# An antibody Fv against a Thermofilum nucleotidyltransferase domain-containing protein

Target sequence: MEILVEAVKTVFGEGAEVYVFGSAVEGKLTVDSDVDIAIILEEPPRASREKSRLLSRLWKVMEEKGVPWWYPFEIHLLTKEELSLLEGAKLVRVL

Starting Fv: VH: EVKLVESEGGLVQPGSSMKFSCTASGFTFSSKSMAWVRQVPGKGLEWVANIDRDGSSTDYLDSLKSRFIISRDNAKNILYLQMSSLKSEDTATYYCARLEMRLGLSYWGQGTTLTVSS VL: DIVMTQSQKFMSTSVGDRVSVTCKASQNINDFLAWYQQKPGQSPKALIYSAFERASGVPDRFTGSGSGTDFTLTINNVQSEDLAYFCQQTKGKKLTFGGGTKLEIK

Modelled complex:
Amino acid sequence: MEILVEAVKTVFGEGAEVYVFGSAVEGKLTVDSDVDIAIILEEPPRASREKSRLLSRLWKVMEEKGVPWWYPFEIHLLTKEELSLLEGAKLVRVL
Amino acid sequence: EVKLVESEGGLVQPGSSMKFSCTASGFTFSSKSMAWVRQVPGKGLEWVANIDRDGSSTDYLDSLKSRFIISRDNAKNILYLQMSSLKSEDTATYYCARLEMRLGLSYWGQGTTLTVSS
Amino acid sequence: DIVMTQSQKFMSTSVGDRVSVTCKASQNINDFLAWYQQKPGQSPKALIYSAFERASGVPDRFTGSGSGTDFTLTINNVQSEDLAYFCQQTKGKKLTFGGGTKLEIK
């Protein structure tokens, strides 16, 4: 998680909020599980091309910082409002 | 400039073993994951195996994992594929490739041909 | 395993045409989709990653689109050297390819 947090700061700035949710926080992680990560942005990109460009940059920075190839992160770029729509899910803030 | 150069291919009999090497230059080899991909003549591409940057994690096409071993020597900038108990269906051109996490195979070698024939 | 299907194995076309190559995943792969080009007698070359992003040096006549399970590579102004295109999912640990689409250029 420390490397992920630093990579998020590099790509999105120090003001970004980051949460973990899904099976990772519910104690249900398996070998096939994704680790669901929410990155909270005031204006996340809506066009698929712009979203893919930012996520590609994030993946490149994480690899440069030493994230193992097999880490199963699933990255979600959300607004604060969209985060609130995850009601009923456990959220752990990590940034 | 990134370069990946596979060792010379060969003709072998079924049941034989063969080891390919791939020499990398133009980038920090120890910082990148690597993969092997093969292609039967006139056919599509088939992923064979990948290996993490320090060799601590590998994965294989399920049908090959008992016979093929991917490895790397980061001091020499060499990727390896050890193949044993070779079968006629292993006949293909084998490519060394640099793997970008979640993004795909950014650079490919020229390929080296294995022929397994009685 | 995630199965990648390119339903059109061969496509007839002419120099200057616009062609769409399709690729379908057996399950949601988000945008973790790469496209490769293979010219006659050459090794494959990275074309598109993340469904949309052109690899370095790739001309803008190549455009990727789609997400989830259905993906398209659009090739504008087809060239005589355009030959074969392969998709690959990069979501799973096992990096499976589609069967490929070969252009037959008249």

The site on this Thermofilum sp. protein ran along a helical stretch from Ser48 to Glu63, through a loop bearing Trp69, Trp70 and Tyr71, and onto a strand at Phe73 and Glu74. All structures and binding effects described here were predicted by computation, and none was measured in a laboratory.

Binder residues are marked VH or VL, and unmarked residues belong to the target. Numbering is sequential along each chain. Each round was built on and compared with the template, the best design up to that point.

## Around Trp59, Lys60 and the tryptophan loop

Round 1 paired VH p.Leu99Gly in CDR-H3 with VL p.Leu95Lys in CDR-L3. VH Leu99 had only grazed Glu63 and Trp69, and VL Leu95 had no steady target contact. Predicted affinity fell, and the complex could not be modelled with confidence. Glycine may have loosened CDR-H3, or lysine may have suited its surroundings poorly, but the two effects could not be separated.

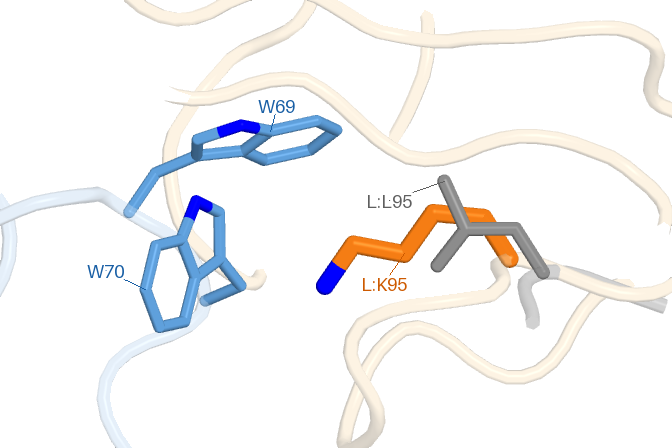
VL p.Leu95Lys near Trp69 and Trp70, with the old side chain in gray, the new one in orange and target residues in blue. These views use one predicted model apiece and draw its polar contacts as dashes; the discussion ignores those that don't recur across predictions.

Round 2 tested VH p.Arg102Gln in CDR-H3. The arginine had rested against Trp59 and hydrogen-bonded to the backbone of Tyr71. The change lowered predicted affinity and left no reliable pose. Glutamine is shorter and uncharged, so it probably could not match arginine's reach or its fit against an aromatic ring.

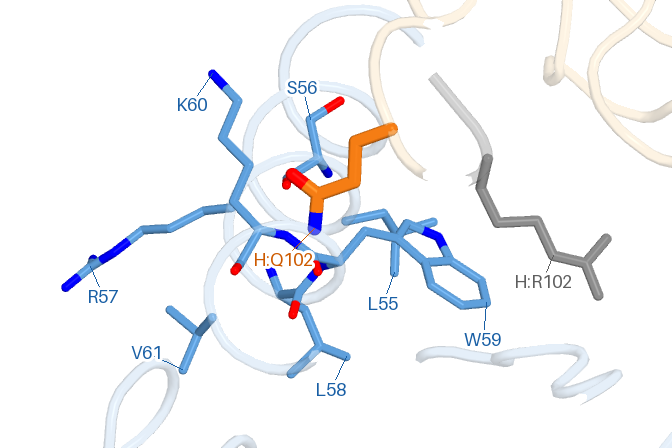
VH p.Arg102Gln laid onto the earlier design's pose, beside target residues Leu55 to Val61.

In round 3, VH p.Asp52Pro replaced a CDR-H2 residue that lightly brushed Trp69 and Trp70. Predicted affinity dropped, and the binding arrangement became uncertain. So faint a contact explained little, though the aspartate may have helped to shape its own loop.

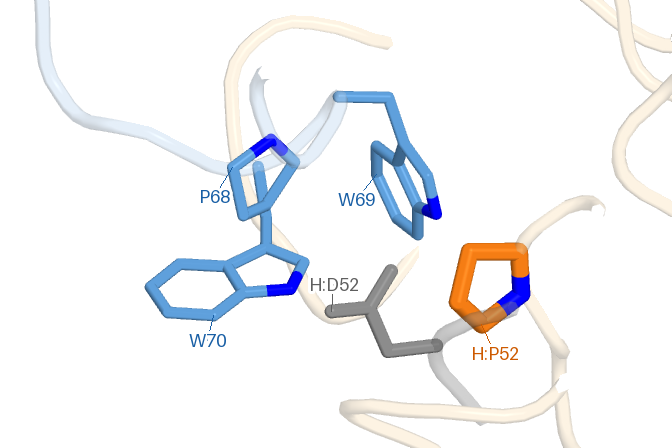
VH p.Asp52Pro beside Pro68, Trp69 and Trp70.

Round 4 made the framework change VL p.Tyr49Ile, where tyrosine had formed a hydrogen bond with Lys60. The result was a fall in predicted affinity, with no dependable model of the complex. Isoleucine has neither the flat ring nor the hydroxyl, which likely left Lys60 without a suitable partner.

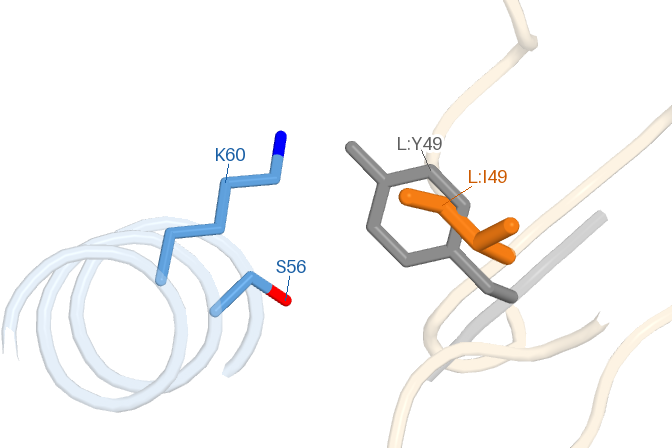
VL p.Tyr49Ile near Ser56 and Lys60.

Round 5 combined VH p.Asp52Asn with VH p.Leu99Pro. Both original residues had made only glancing contacts, VH Asp52 with Trp69 and Trp70, and VH Leu99 with Glu63 and Trp69. Predicted affinity fell, and no trustworthy pose emerged. Either change might have disturbed a heavy-chain loop, but neither was tested alone.

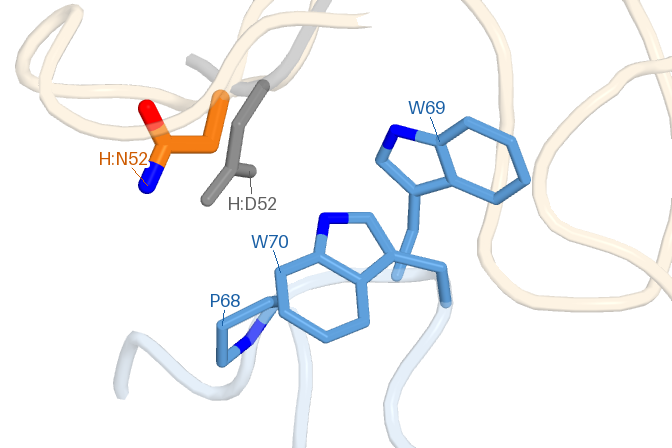
VH p.Asp52Asn beside Pro68, Trp69 and Trp70.

Round 6 introduced VH p.Arg102Ile, replacing the arginine that lay between Trp59 and the Tyr71 backbone. Predicted affinity declined, and the variant could not be placed confidently. Together with the glutamine result, this suggested that neither a shorter polar group nor hydrophobic bulk could stand in for a long, positively charged side chain.

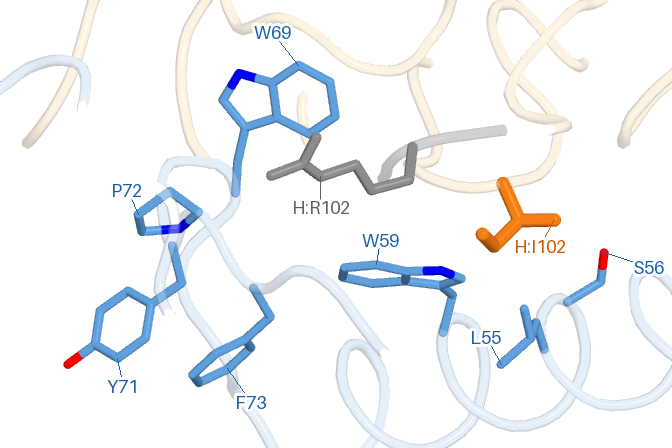
VH p.Arg102Ile laid onto the earlier design's pose, with Trp59, Trp69, Tyr71 and Phe73 among the target residues drawn.

In round 7, VL p.Phe32Trp enlarged a CDR-L1 ring that had packed against Trp59. Predicted affinity went down, and the pose was unresolved. The larger indole may have crowded a space where VH Met101 and VH Arg102 also met Trp59.

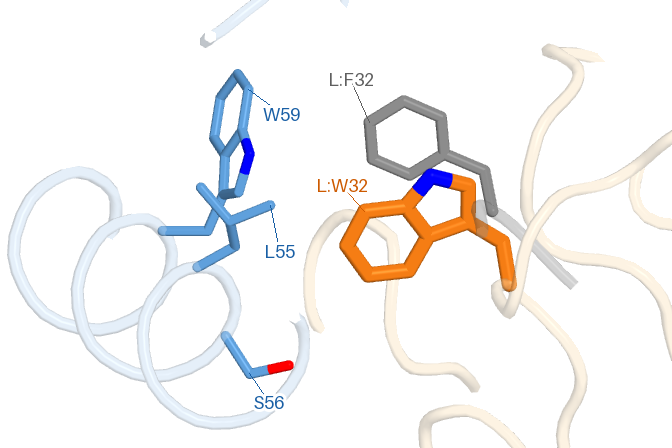
VL p.Phe32Trp beside Leu55, Ser56 and Trp59.

## Along the helix from Lys51 to Glu63

Round 8 tried VL p.Asp31Phe in CDR-L1, where aspartate had hydrogen-bonded to Ser52. Predicted affinity rose, and this design became the template. The new ring settled against Lys51, Ser52 and Leu55, although VH Arg102 lost its bond to the Tyr71 backbone. Covering the leucine and the hydrocarbon part of the lysine was probably worth more than a polar bond that competed with water.

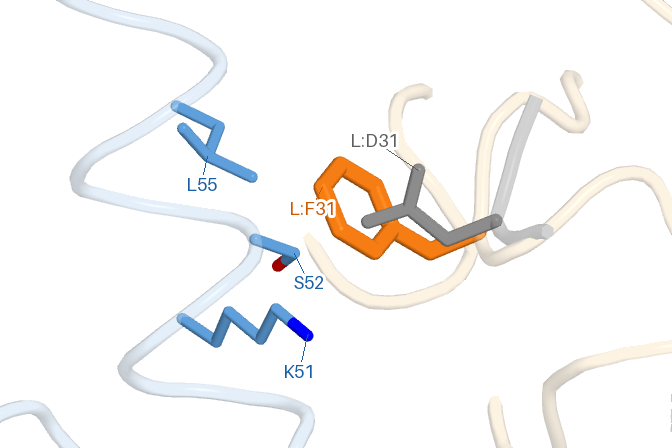
VL p.Asp31Phe against Lys51, Ser52 and Leu55.

Round 9 made VH p.Met101His in CDR-H3. The methionine had packed among Trp59, Glu63, Val67 and Trp69, while its backbone hydrogen-bonded to Glu63. Predicted affinity fell sharply, and no credible pose remained. A flexible, nonpolar side chain can mould itself to such a largely hydrophobic hollow, whereas a rigid, polar imidazole presumably could not.

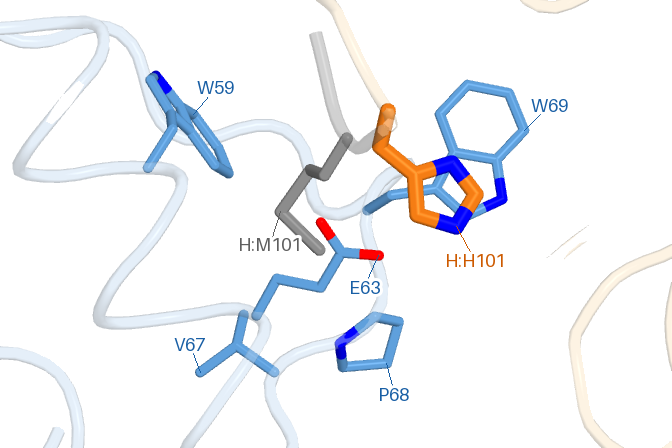
VH p.Met101His among Trp59, Glu63, Val67, Pro68 and Trp69.

## The borders of Glu63, Lys60 and Trp69

Round 10 joined VH p.Ser31Asp in CDR-H1 with VL p.Leu95Glu. The serine had skimmed Glu63, and in this template the leucine lay against Trp69. Predicted affinity was essentially unchanged, so the template stayed. Neither new residue held a steady target contact, and VH Lys32 lost its salt bridge with Glu63. However, VH Asn50 and VH Asp59 gained packing on Trp69, and VH Arg102 regained its Tyr71 bond. These losses and gains may have cancelled out.

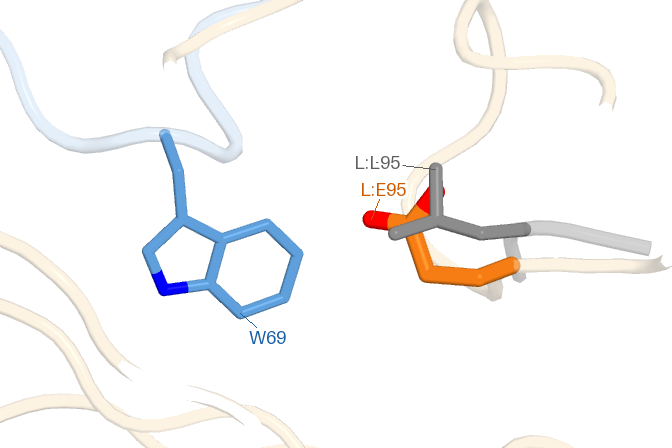
VL p.Leu95Glu near Trp69.

Round 11 tested VH p.Ser31Ala alone, at the same marginal contact with Glu63. Predicted affinity held about level, and the change was not kept. Alanine grazed Glu63 much as serine had. Elsewhere, VH Arg102 bonded to the Tyr71 backbone and VL Glu53 formed a salt bridge with Arg53, without evident benefit. The serine hydroxyl appeared to contribute little.

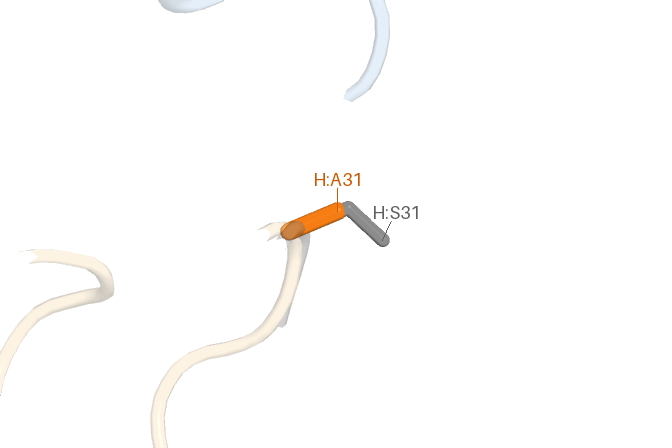
VH p.Ser31Ala, with no target residue close enough to be drawn.

In round 12, VL p.Tyr49Arg replaced the tyrosine that both packed against Lys60 and hydrogen-bonded to it. Predicted affinity fell. The arginine found no stable target contact, and neighbouring contacts went too: VH Leu103 with Lys60, VL Glu53 with Arg53, and VL Gly64 with Arg49. Gains at Trp69, Tyr71 and Glu74 did not compensate. As with isoleucine, losing the ring and hydroxyl was the likely cause, perhaps compounded here by repulsion from Lys60.

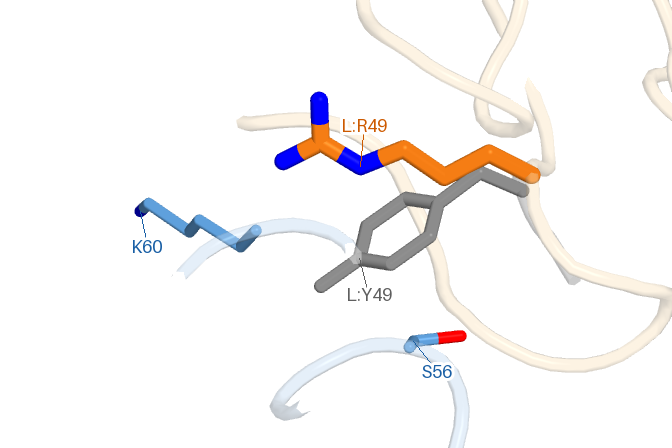
VL p.Tyr49Arg near Ser56 and Lys60.

Round 13 made VL p.Gly92Ser in CDR-L3, where glycine had been at the fringe of Trp69. This raised predicted affinity, and the change passed into the template. The serine itself merely brushed Trp70, but VH Ser33, VH Asn50 and VH Asp52 now packed on Trp69, while VL Leu95 no longer did. The benefit was probably indirect, with a less flexible CDR-L3 perhaps seating Trp69 against the heavy chain.

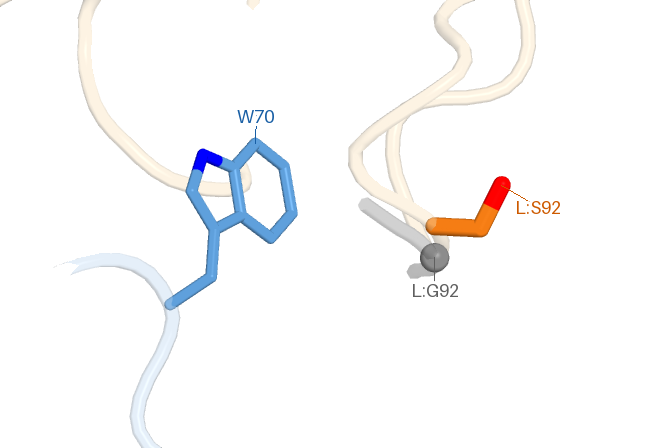
VL p.Gly92Ser near Trp70.

## The Arg53 and Trp59 surfaces

Round 14 combined VL p.Phe32Glu with VL p.Glu53Gln in CDR-L2. The phenylalanine had lain against Trp59, and the glutamate had packed on Arg53 and formed a salt bridge with it. Predicted affinity rose, and both changes joined the template.

VL Glu32 made only slight contact with Trp59. VL Gln53 kept the packing on Arg53 and hydrogen-bonded to Ser52 and the Arg49 backbone. VH Leu103 gained packing on Trp59 and VL Phe31 on Ser48, and VH Arg102 bonded to the Phe73 backbone, while some heavy-chain packing on Trp69 and Trp70 was lost. An amide can donate hydrogen bonds that a carboxylate cannot, and a smaller residue at VL 32 may have made room for CDR-H3. Neither change could be credited individually.

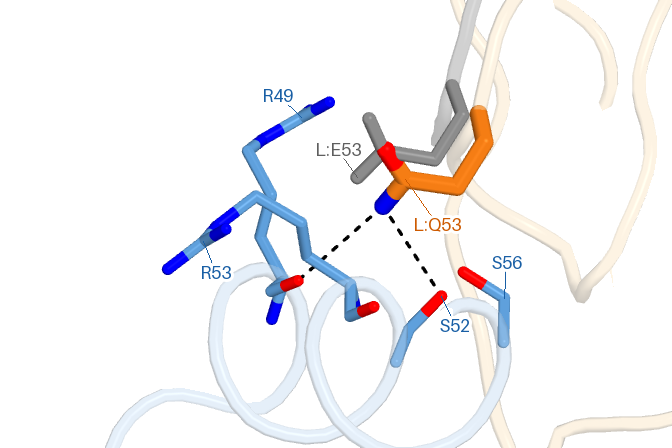
VL p.Glu53Gln beside Arg49, Ser52, Arg53 and Ser56.

Round 15 tested VH p.Arg102Gly. In this template, the arginine packed on Trp59 and hydrogen-bonded to the backbones of Tyr71 and Phe73. Predicted affinity fell, and the glycine had no lasting target contact. Like glutamine and isoleucine, it apparently could not bridge the helix and the backbone beyond it.

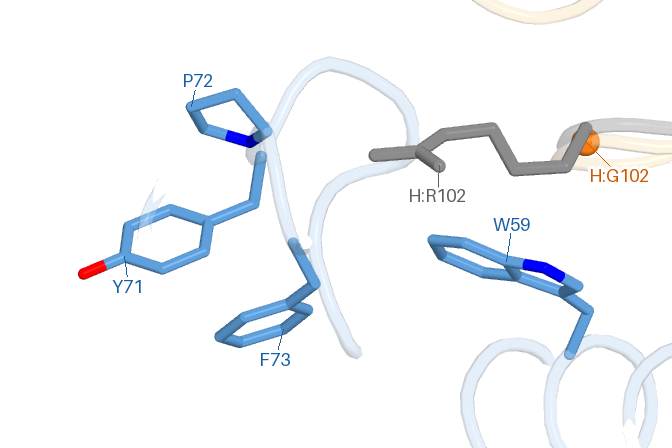
VH p.Arg102Gly near Trp59, Tyr71, Pro72 and Phe73.

## The whole interface

The best design came from round 14 and carried VL p.Asp31Phe, p.Phe32Glu, p.Glu53Gln and p.Gly92Ser, with VH unchanged. Its predicted affinity was far above that of the starting Fv, and its interface was modelled with confidence.

Final Fv: VH: EVKLVESEGGLVQPGSSMKFSCTASGFTFSSKSMAWVRQVPGKGLEWVANIDRDGSSTDYLDSLKSRFIISRDNAKNILYLQMSSLKSEDTATYYCARLEMRLGLSYWGQGTTLTVSS VL: DIVMTQSQKFMSTSVGDRVSVTCKASQNINFELAWYQQKPGQSPKALIYSAFQRASGVPDRFTGSGSGTDFTLTINNVQSEDLAYFCQQTKSKKLTFGGGTKLEIK

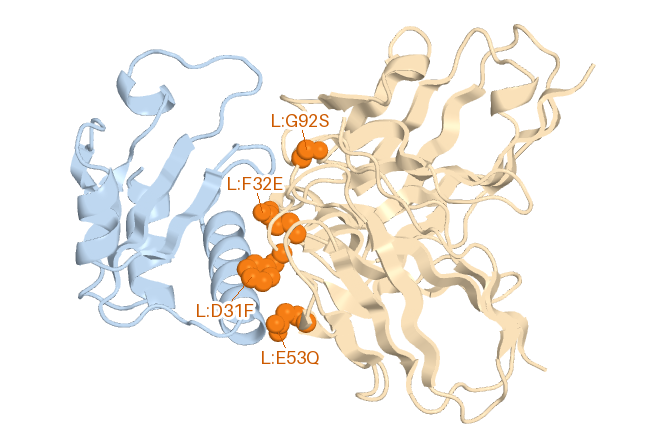
The final complex, with the target in pale blue, the binder in pale orange and side chains that differ from the start as orange spheres.

The predictions favored a CDR-H3 core with flexible, nonpolar methionine at VH 101 between Trp59 and Trp69, and arginine at VH 102 reaching from Trp59 to the Tyr71 and Phe73 backbones. Along the helix, they favored tyrosine at VL 49 against Lys60 and phenylalanine at VL 31 over Lys51, Ser52 and Leu55. Serine was preferred to glycine at VL 92, near the tryptophan loop. Glutamate at VL 32 and glutamine at VL 53 were supported only as a pair, while VH 31 tolerated substitution.

The predictions argued against histidine at VH 101 most strongly. They also disfavored shorter residues at VH 102, isoleucine or arginine at VL 49, tryptophan at VL 32 and proline at VH 52. Glycine and proline at VH 99 warranted caution too, although each was tried only alongside another change.